The target is a citrate-binding protein-like protein from Prunus.

Target sequence: MINGPDSQIINSSYLLQGYNYSSGVWEFEAYGYVPYGTSSVCIMQVFGASAPHATTLMLRVYNGSLMYYTGPVLVPNIYDKWFKLNVIHDVDAAKLKVFIDGSLKLEADGRGGTSHAFKCGVYAQHNDSFYMESRWKHIQVLRK

Starting nanobody (VHH), numbered sequentially like the target rather than by an antibody scheme: EVQLVESGGGLVQAGGSLRLSCVASGIIIELHNIAWYRQPPGNERDWVATIYRTKTSYADSVKGRFTVSRDNAKNTLYLQMNSLEPEDTATYYCWDEFLDIWGQGTLVTVSS

Predicted starting complex, target first:
């Protein structure tokens, strides 16, 4: 189990990086918070994939909706509340599961790659994302 | 508005060289995963090369002949194509993996 510090990330195209892994079943667990006004940003990702992809998972906020890349929508309004996020990555099975507040919201295929990391923060997707913020607490990375 | 605009295509003799450009607007290209694809006449788009941060990757068919690079100050991705072969004839596209956005393409024709 690897714990991360509580964090507030403001107006930076930056993601905090956790422990690198290459095999097995891993879980990111944290409480996240996105204040109203943050849009067009990635707030959490699973980094690493086979070319041409760089990432296996991106969770993005567009106008309050939490999305898998550009769709589907996982949660229509994530603003102004703490939510519990659990992301399970089974590297060998090439499968991911995303839970919000204990409810399964997404099952996705892996994208290959030889090294992965969980990341969270704000990472601008468009240059018009003038104000960007996410908050994170109780960050844990677990090997199952 | 995010756009990717390719340029630099043209007619070139086999064995020649050509440099393609992909100019991005609406993003900071250094922060994105951008790839080159090509679509030969009558065929599907094939992956060519990718650069993300400092890591580059190439399709086997172009390794050693093509080099992808980035100029952060100009927000531009480049594809240097050397030792061109007729099989390299295609419309070349850049693609932003994070946004799933394509440029409109630039035609490269390699004659015998």
């Amino acid at each position: 189990m690897i714990n991360g510090p509580d964090s507030q990330i403001i107006n930076s195209s930056y993601l905090l990086q956790g422990y690198n892994y290459s095999s097995g079943v891993w879980e990111f667990e944290a409480y996240g918070y996105v204040p109203y006004g943050t849009s067009s940003v990635c707030i959490m990702q699973v980094f690493g994939a086979s070319a041409p992809h760089a990432t296996t998972l991106m969770l993005r906020v567009y106008n309050g909706s939490l999305m898998y890349y550009t769709g589907p929508v996982l949660v229509p309004n994530i603003y102004d509340k703490w939510f519990k996020l659990n992301v399970i990555h089974d590297v060998d099975a090439a499968k991911l599961k995303v839970f919000i507040d204990g409810s399964l919201k997404l099952e996705a295929d892996g994208r290959g790659g030889t090294s992965h990391a969980f990341k969270c923060g704000v990472y601008a997707q468009h240059n018009d994302s003038f104000y960007m913020e996410s908050r994170w607490k109780h960050i844990q990375v677990l090997r199952k | 508005e995010v756009q990717l605009v390719e340029s630099g295509g043209g007619l070139v003799q086999a064995g020649g060289s050509l440099r393609l450009s992909c100019v991005a607007s609406g993003i900071i290209i250094e922060l994105h995963n951008i790839a080159w694809y090509r679509q030969p006449p009558g065929n599907e788009r094939d992956w060519v090369a990718t650069i993300y941060r400092t890591k580059t990757s190439y399709a086997d068919s172009v390794k050693g002949r093509f080099t992808v690079s980035r100029d952060n100050a100009k927000n531009t991705l480049y594809l240097q194509m050397n030792s061109l072969e007729p099989e390299d004839t295609a419309t070349y596209y850049c693609w932003d993996e994070f946004l799933d956005i394509w440029g409109q393409g630039t035609l490269v024709t390699v004659s015998s």

All structures and binding outcomes here are computed predictions, and none has been tested by experiment.

## Round 1: Leu31Asp

The Leu31Asp variant is predicted to bind the target far more weakly than the running best, which for now is the starting design. Leu31, in the binder's CDR1, lies against target Tyr123 and also makes a backbone hydrogen bond to it. With aspartate there, the complex cannot be modelled reliably. The likely problem is that a short, charged side chain is a poor substitute for a hydrocarbon surface beside an aromatic ring. Leu31 stays.

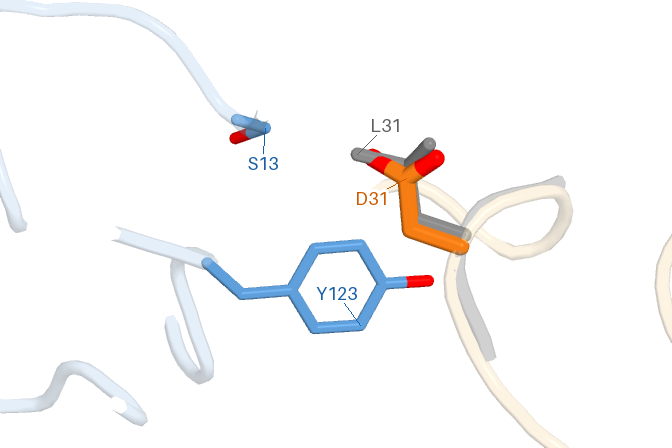
Leu31Asp is overlaid on the earlier design's pose near target Ser13 and Tyr123, with the old side chain in gray, the new one in orange and target residues in blue. Only one of the repeated predictions is pictured each time, with dashes for its possible hydrogen bonds; the description keeps to bonds found in a majority of the models.

## Round 2: Glu97Ile

The Glu97Ile substitution severely compromises predicted affinity. Glu97, in the binder's CDR3, has several jobs: it touches and hydrogen-bonds to target His53, hydrogen-bonds to the backbone of target Ala54, and forms a salt bridge with target Arg111. The variant has no dependable binding orientation. An isoleucine side chain has neither charge nor hydrogen-bonding atoms, so it presumably leaves these polar groups without a partner. The substitution is dropped.

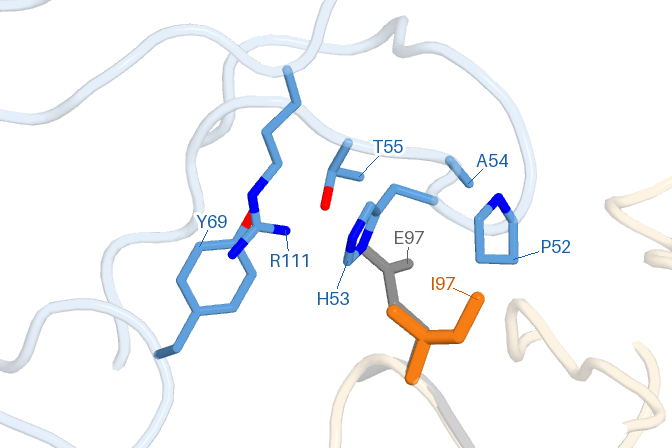
Glu97Ile is overlaid on the earlier design's pose beside target His53, Ala54 and Arg111.

## Round 3: Leu99Phe

Set against the running best, the Leu99Phe variant is expected to bind much more weakly. Leu99, also in CDR3, rests against target His126. Phenylalanine keeps the position hydrophobic, yet its placement on the target becomes uncertain along with that of the whole binder. A larger, rigid ring may simply not fit here, which is a reminder that hydrophobic side chains are not interchangeable. The running best is unchanged.

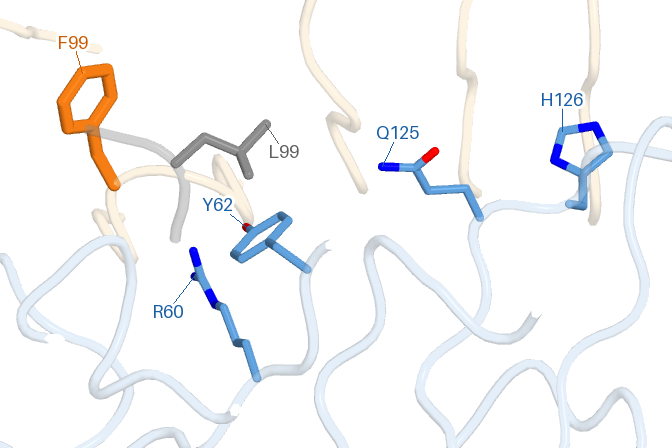
Leu99Phe is shown with target Arg60, Tyr62, Gln125 and His126.

## Round 4: Asn33Gln

Once Asn33Gln is introduced, the modelled interaction weakens sharply. The binder's Asn33, in CDR1, hydrogen-bonds to the backbone of target Pro52 and sits against Ala54 in the same loop. The variant yields no trustworthy complex. Glutamine offers the same amide one carbon farther out. Since a backbone partner has little freedom to adjust, the extra length plausibly spoils the hydrogen-bond geometry. Asn33 is kept.

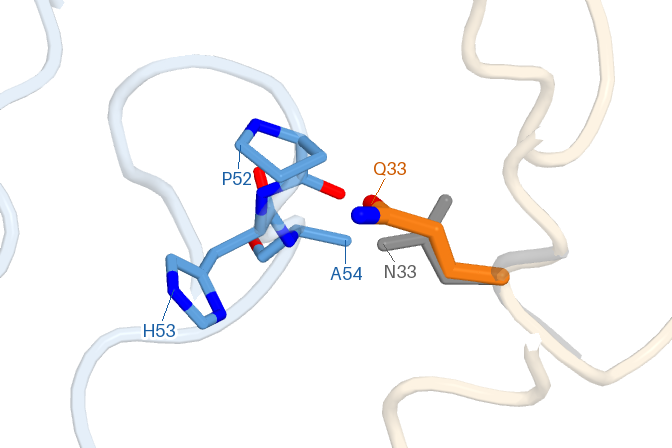
Asn33Gln is overlaid on the earlier design's pose next to target Pro52, His53 and Ala54.

## Round 5: Ile27Val

For the Ile27Val variant, computed binding is weaker than that of the running best. Ile27, in CDR1, only grazes target Gln125 and Asn127, and valine is just one carbon smaller. Even so, the variant cannot be placed on the target with confidence. Such faint contacts do not explain the loss. One possibility is that isoleucine helps shape CDR1, whose neighboring Gly26 makes a backbone-to-backbone hydrogen bond with target Asn127. Ile27 remains.

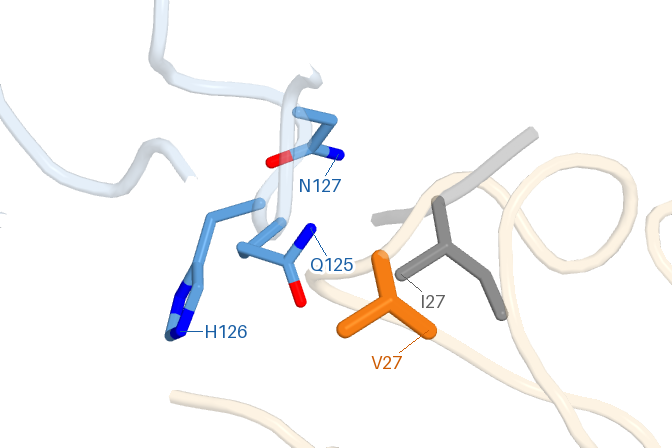
Ile27Val appears alongside target Gln125, His126 and Asn127.

## Round 6: Arg53Phe

The Arg53Phe substitution lowers predicted affinity. The binder's Arg53, in CDR2, makes only glancing contact with target Tyr123. A phenylalanine could in principle pair with that ring, but no well-defined complex emerges. The contacts give no clear reason, although exchanging a flexible, charged side chain for a rigid, nonpolar one may be costly at the edge of an interface. The binder keeps its arginine.

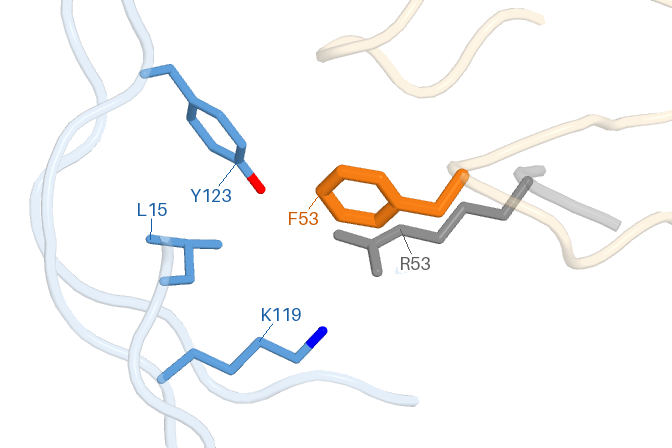
Arg53Phe in the binder is shown with target Leu15, Lys119 and Tyr123.

## Round 7: Leu31Lys

Compared with the running best, the Leu31Lys variant is predicted to bind more weakly, though the drop is smaller than with aspartate. Again the leucine beside target Tyr123 gives way to a charged residue, and again the binding mode is uncertain. Both signs of charge have now fared worse, which suggests that the position values leucine's nonpolar character. Lysine's long hydrocarbon stem may preserve a little of that. Leu31 is retained.

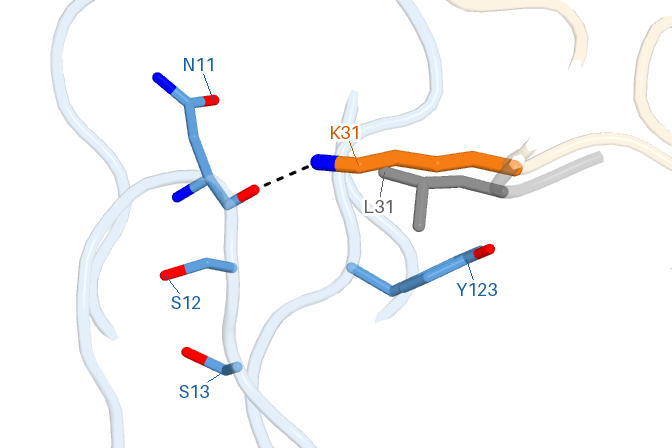
Leu31Lys is drawn near target Asn11, Ser12, Ser13 and Tyr123.

## Round 8: Glu97Asp

With Glu97Asp in place, the modelled interaction strengthens. Aspartate keeps the contact and hydrogen bond with target His53, as well as the hydrogen bond to the backbone of target Ala54. The salt bridge to target Arg111 is absent from this model. Next door, the binder's Phe98 trades its contact with target Thr55 for one with Ala54.

Read together with round 2, this suggests that the important feature is a carboxylate able to meet His53 and the Ala54 backbone. The shorter side chain may hold it there with less flexibility to give up on binding. Glu97Asp enters the running best.

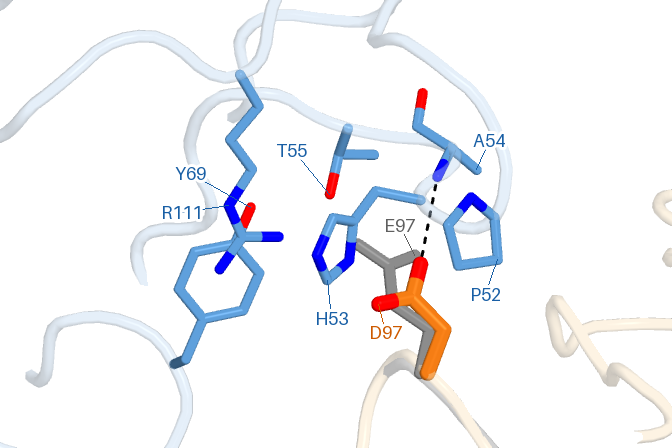
Glu97Asp is shown among target His53, Ala54, Thr55 and Arg111.

## Round 9: Leu99Asp

The Leu99Asp variant has stronger predicted binding than the running best. Leucine offers only a close contact with target His126. Aspartate keeps that contact, adds a hydrogen bond to the same histidine and forms a salt bridge with target Arg60. The binder's Phe98 also regains its contact with target Thr55.

This patch of the target has polar groups that neither leucine nor phenylalanine can satisfy, which probably explains why a small acid suits it. The same leucine-to-aspartate exchange was harmful at position 31, so the surroundings matter as much as the exchange itself. Leu99Asp is carried forward with Glu97Asp.

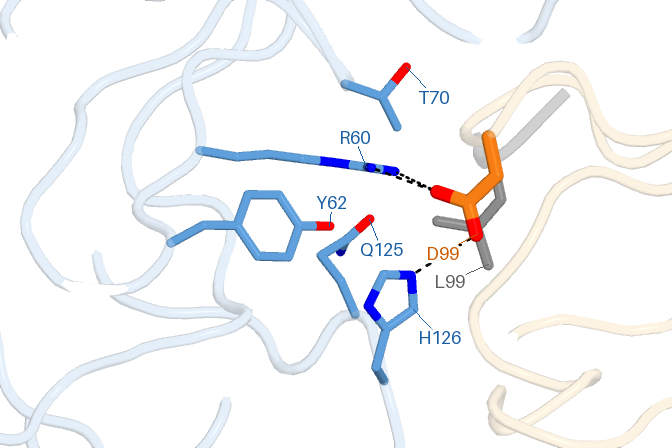
Leu99Asp is shown with target Arg60, Tyr62, Gln125 and His126.

## Round 10: Ile27His

The Ile27His substitution greatly reduces predicted affinity. In the running best, Ile27 just brushes target Gln125, His126 and Asn127. Histidine makes fuller contact with target His126, and the binder's Ile28 now touches that residue too, so the contacts alone do not account for the result. With both valine and histidine faring worse, isoleucine's particular shape may matter for supporting CDR1. Added contact is no guarantee of a better design, and Ile27 stays.

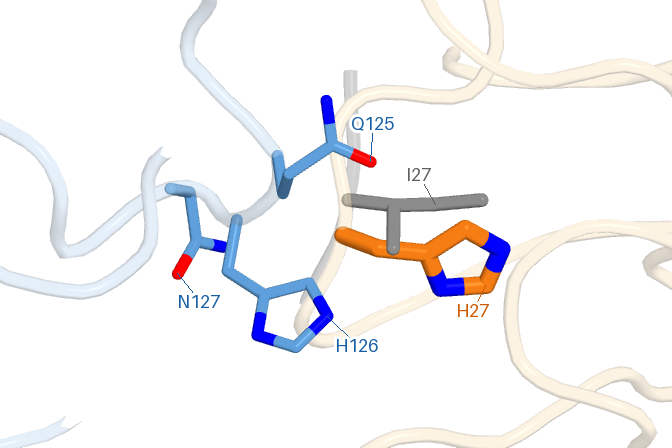
Ile27His is drawn beside target Gln125, His126 and Asn127.

## Round 11: Asn33Val

Relative to the running best, the Asn33Val variant is expected to bind far more weakly. Valine is close to asparagine in size, but its side chain cannot hydrogen-bond to the backbone of target Pro52, and the model no longer settles on a credible complex. Glutamine kept the amide and changed the reach, whereas valine stays compact and loses the amide. Together they imply that this position needs both the chemistry and the length of asparagine, which is kept.

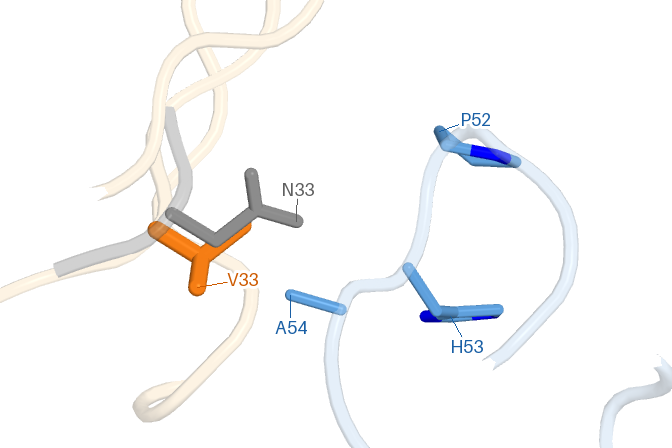
Asn33Val is shown against target Pro52, His53 and Ala54.

## Round 12: Ile28Lys

When Ile28Lys is introduced, the computed interaction grows stronger. Ile28, in CDR1, makes only marginal contact with target Asn127, while Lys28 forms a backbone hydrogen bond to it. Because the bond involves backbone, the gain need not come from lysine's charge. Replacing a branched, hydrophobic side chain with a flexible, water-friendly one may let the loop sit more comfortably against Asn127. Ile28Lys joins the running best.

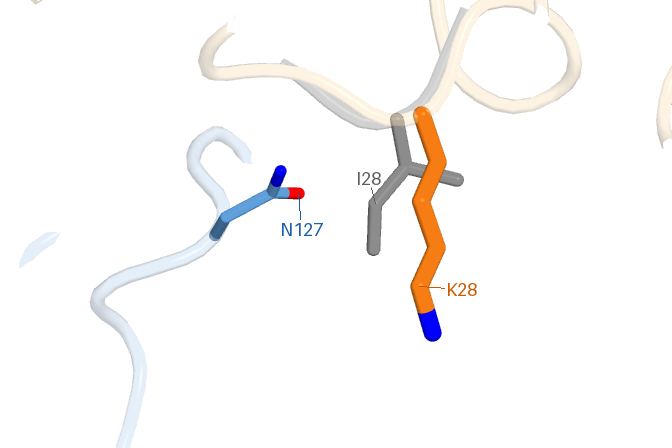
Ile28Lys is shown next to target Asn127.

## Round 13: Phe98Tyr

Predicted binding of the Phe98Tyr variant falls far below that of the running best. Phe98, in CDR3, nestles against target Ala54, Thr55 and Met58 and makes a backbone hydrogen bond to target Arg60. Tyrosine adds only a hydroxyl, yet the variant lacks a reliable binding orientation. The ring probably occupies a snug, largely nonpolar site where that hydroxyl finds too little room or no partner. Phe98 is retained.

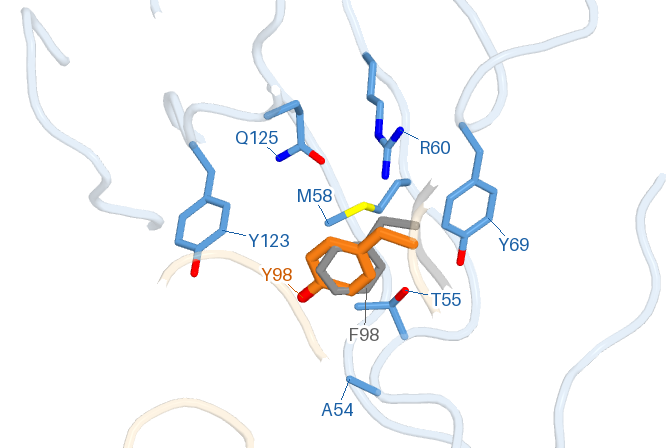
Phe98Tyr is drawn among target Ala54, Thr55, Met58, Arg60 and Tyr69.

## Round 14: Phe98Asn

The Phe98Asn substitution also costs a great deal of predicted affinity. A small amide replaces the ring that covers target Ala54, Thr55 and Met58, and the resulting complex is too uncertain to interpret. Asparagine would likely leave the site underfilled and put polar atoms against the methionine. Since a larger and a smaller polar replacement both do badly, the site appears to favor a plain hydrophobic ring. The running best keeps Phe98.

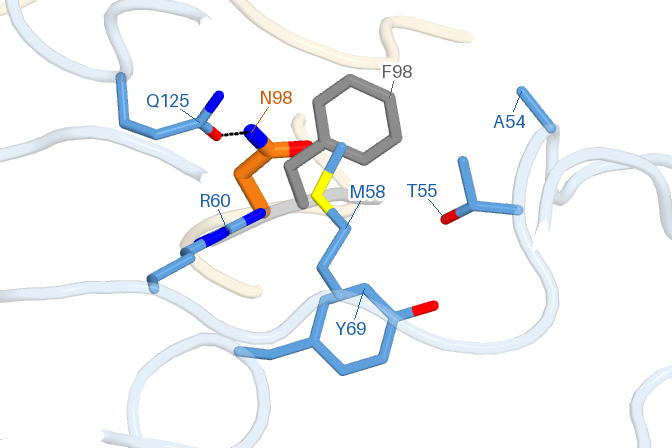
Phe98Asn is shown with target Ala54, Thr55, Met58 and Arg60.

## Round 15: His32Phe

Against the running best, the His32Phe variant is predicted to bind more tightly. His32, in CDR1, hydrogen-bonds to the backbone of target Gln125. Phenylalanine gives up that bond and instead lies along target Ala124, Gln125 and His126, while the binder's Phe98 gains a contact with Ala124.

There are costs elsewhere in the binder. Leu31 loses its backbone hydrogen bond to target Tyr123, Phe98 loses its backbone hydrogen bond to target Arg60, and Asp99 loses its salt bridge to that arginine. The broader nonpolar contact seems to outweigh these losses, and His32Phe is carried forward.

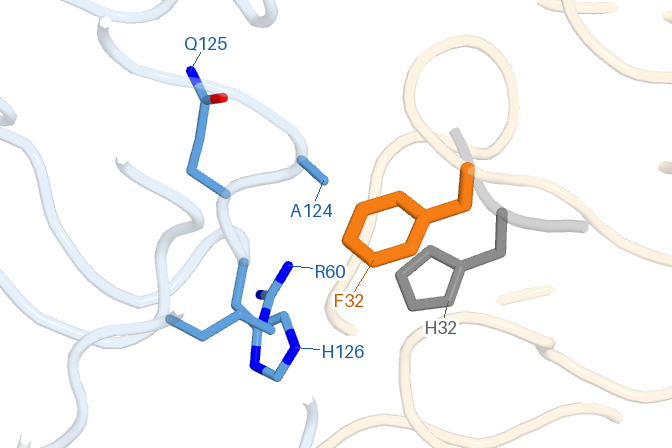
His32Phe is shown with target Arg60, Ala124, Gln125 and His126.

## What the target asks of a binder

The best design overall is Ile28Lys/His32Phe/Glu97Asp/Leu99Asp. It is predicted to bind far better than the starting nanobody, and its interface is modelled with confidence.

Final sequence: EVQLVESGGGLVQAGGSLRLSCVASGIKIELFNIAWYRQPPGNERDWVATIYRTKTSYADSVKGRFTVSRDNAKNTLYLQMNSLEPEDTATYYCWDDFDDIWGQGTLVTVSS

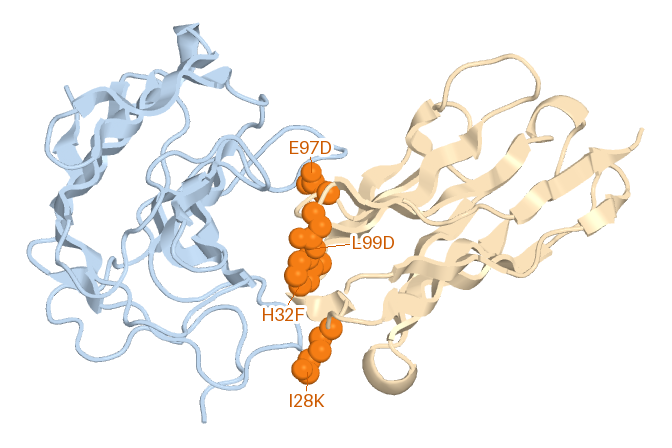
The whole final complex is shown with the target in pale blue, the binder in pale orange and the side chains that differ from the start as orange spheres.

At the target loop from Ala51 to Thr55, the predictions favor short polar side chains that reach the backbone precisely. The binder's Asn33 bonds to target Pro52, and its Asp97 bonds to target His53 and Ala54, with the salt bridge to Arg111 present again in the final model. The binder's Tyr37, Trp47, Tyr52 and Trp95 surround this loop with aromatic surface, though none was varied. Beside it, target Ala54, Thr55, Met58 and Ala124 are best served by phenylalanine at binder position 98.

At the target loop from Ala124 to Asn127, the predictions favor a mixture. The binder's Phe32, Leu31 and Ile27 supply nonpolar contact, while its Gly26 and Lys28 hydrogen-bond to target Asn127. Binder position 99 does best with a small acid, which in the final model hydrogen-bonds to target Tyr62 and His126.

The predictions argue against a charge at binder position 31, a longer or nonpolar residue at 33, a nonpolar residue at 97, a polar group at 98 and a bulky ring at 99. They also favor leaving the binder's Ile27 and Arg53 alone, even though both touch the target only lightly at the outset.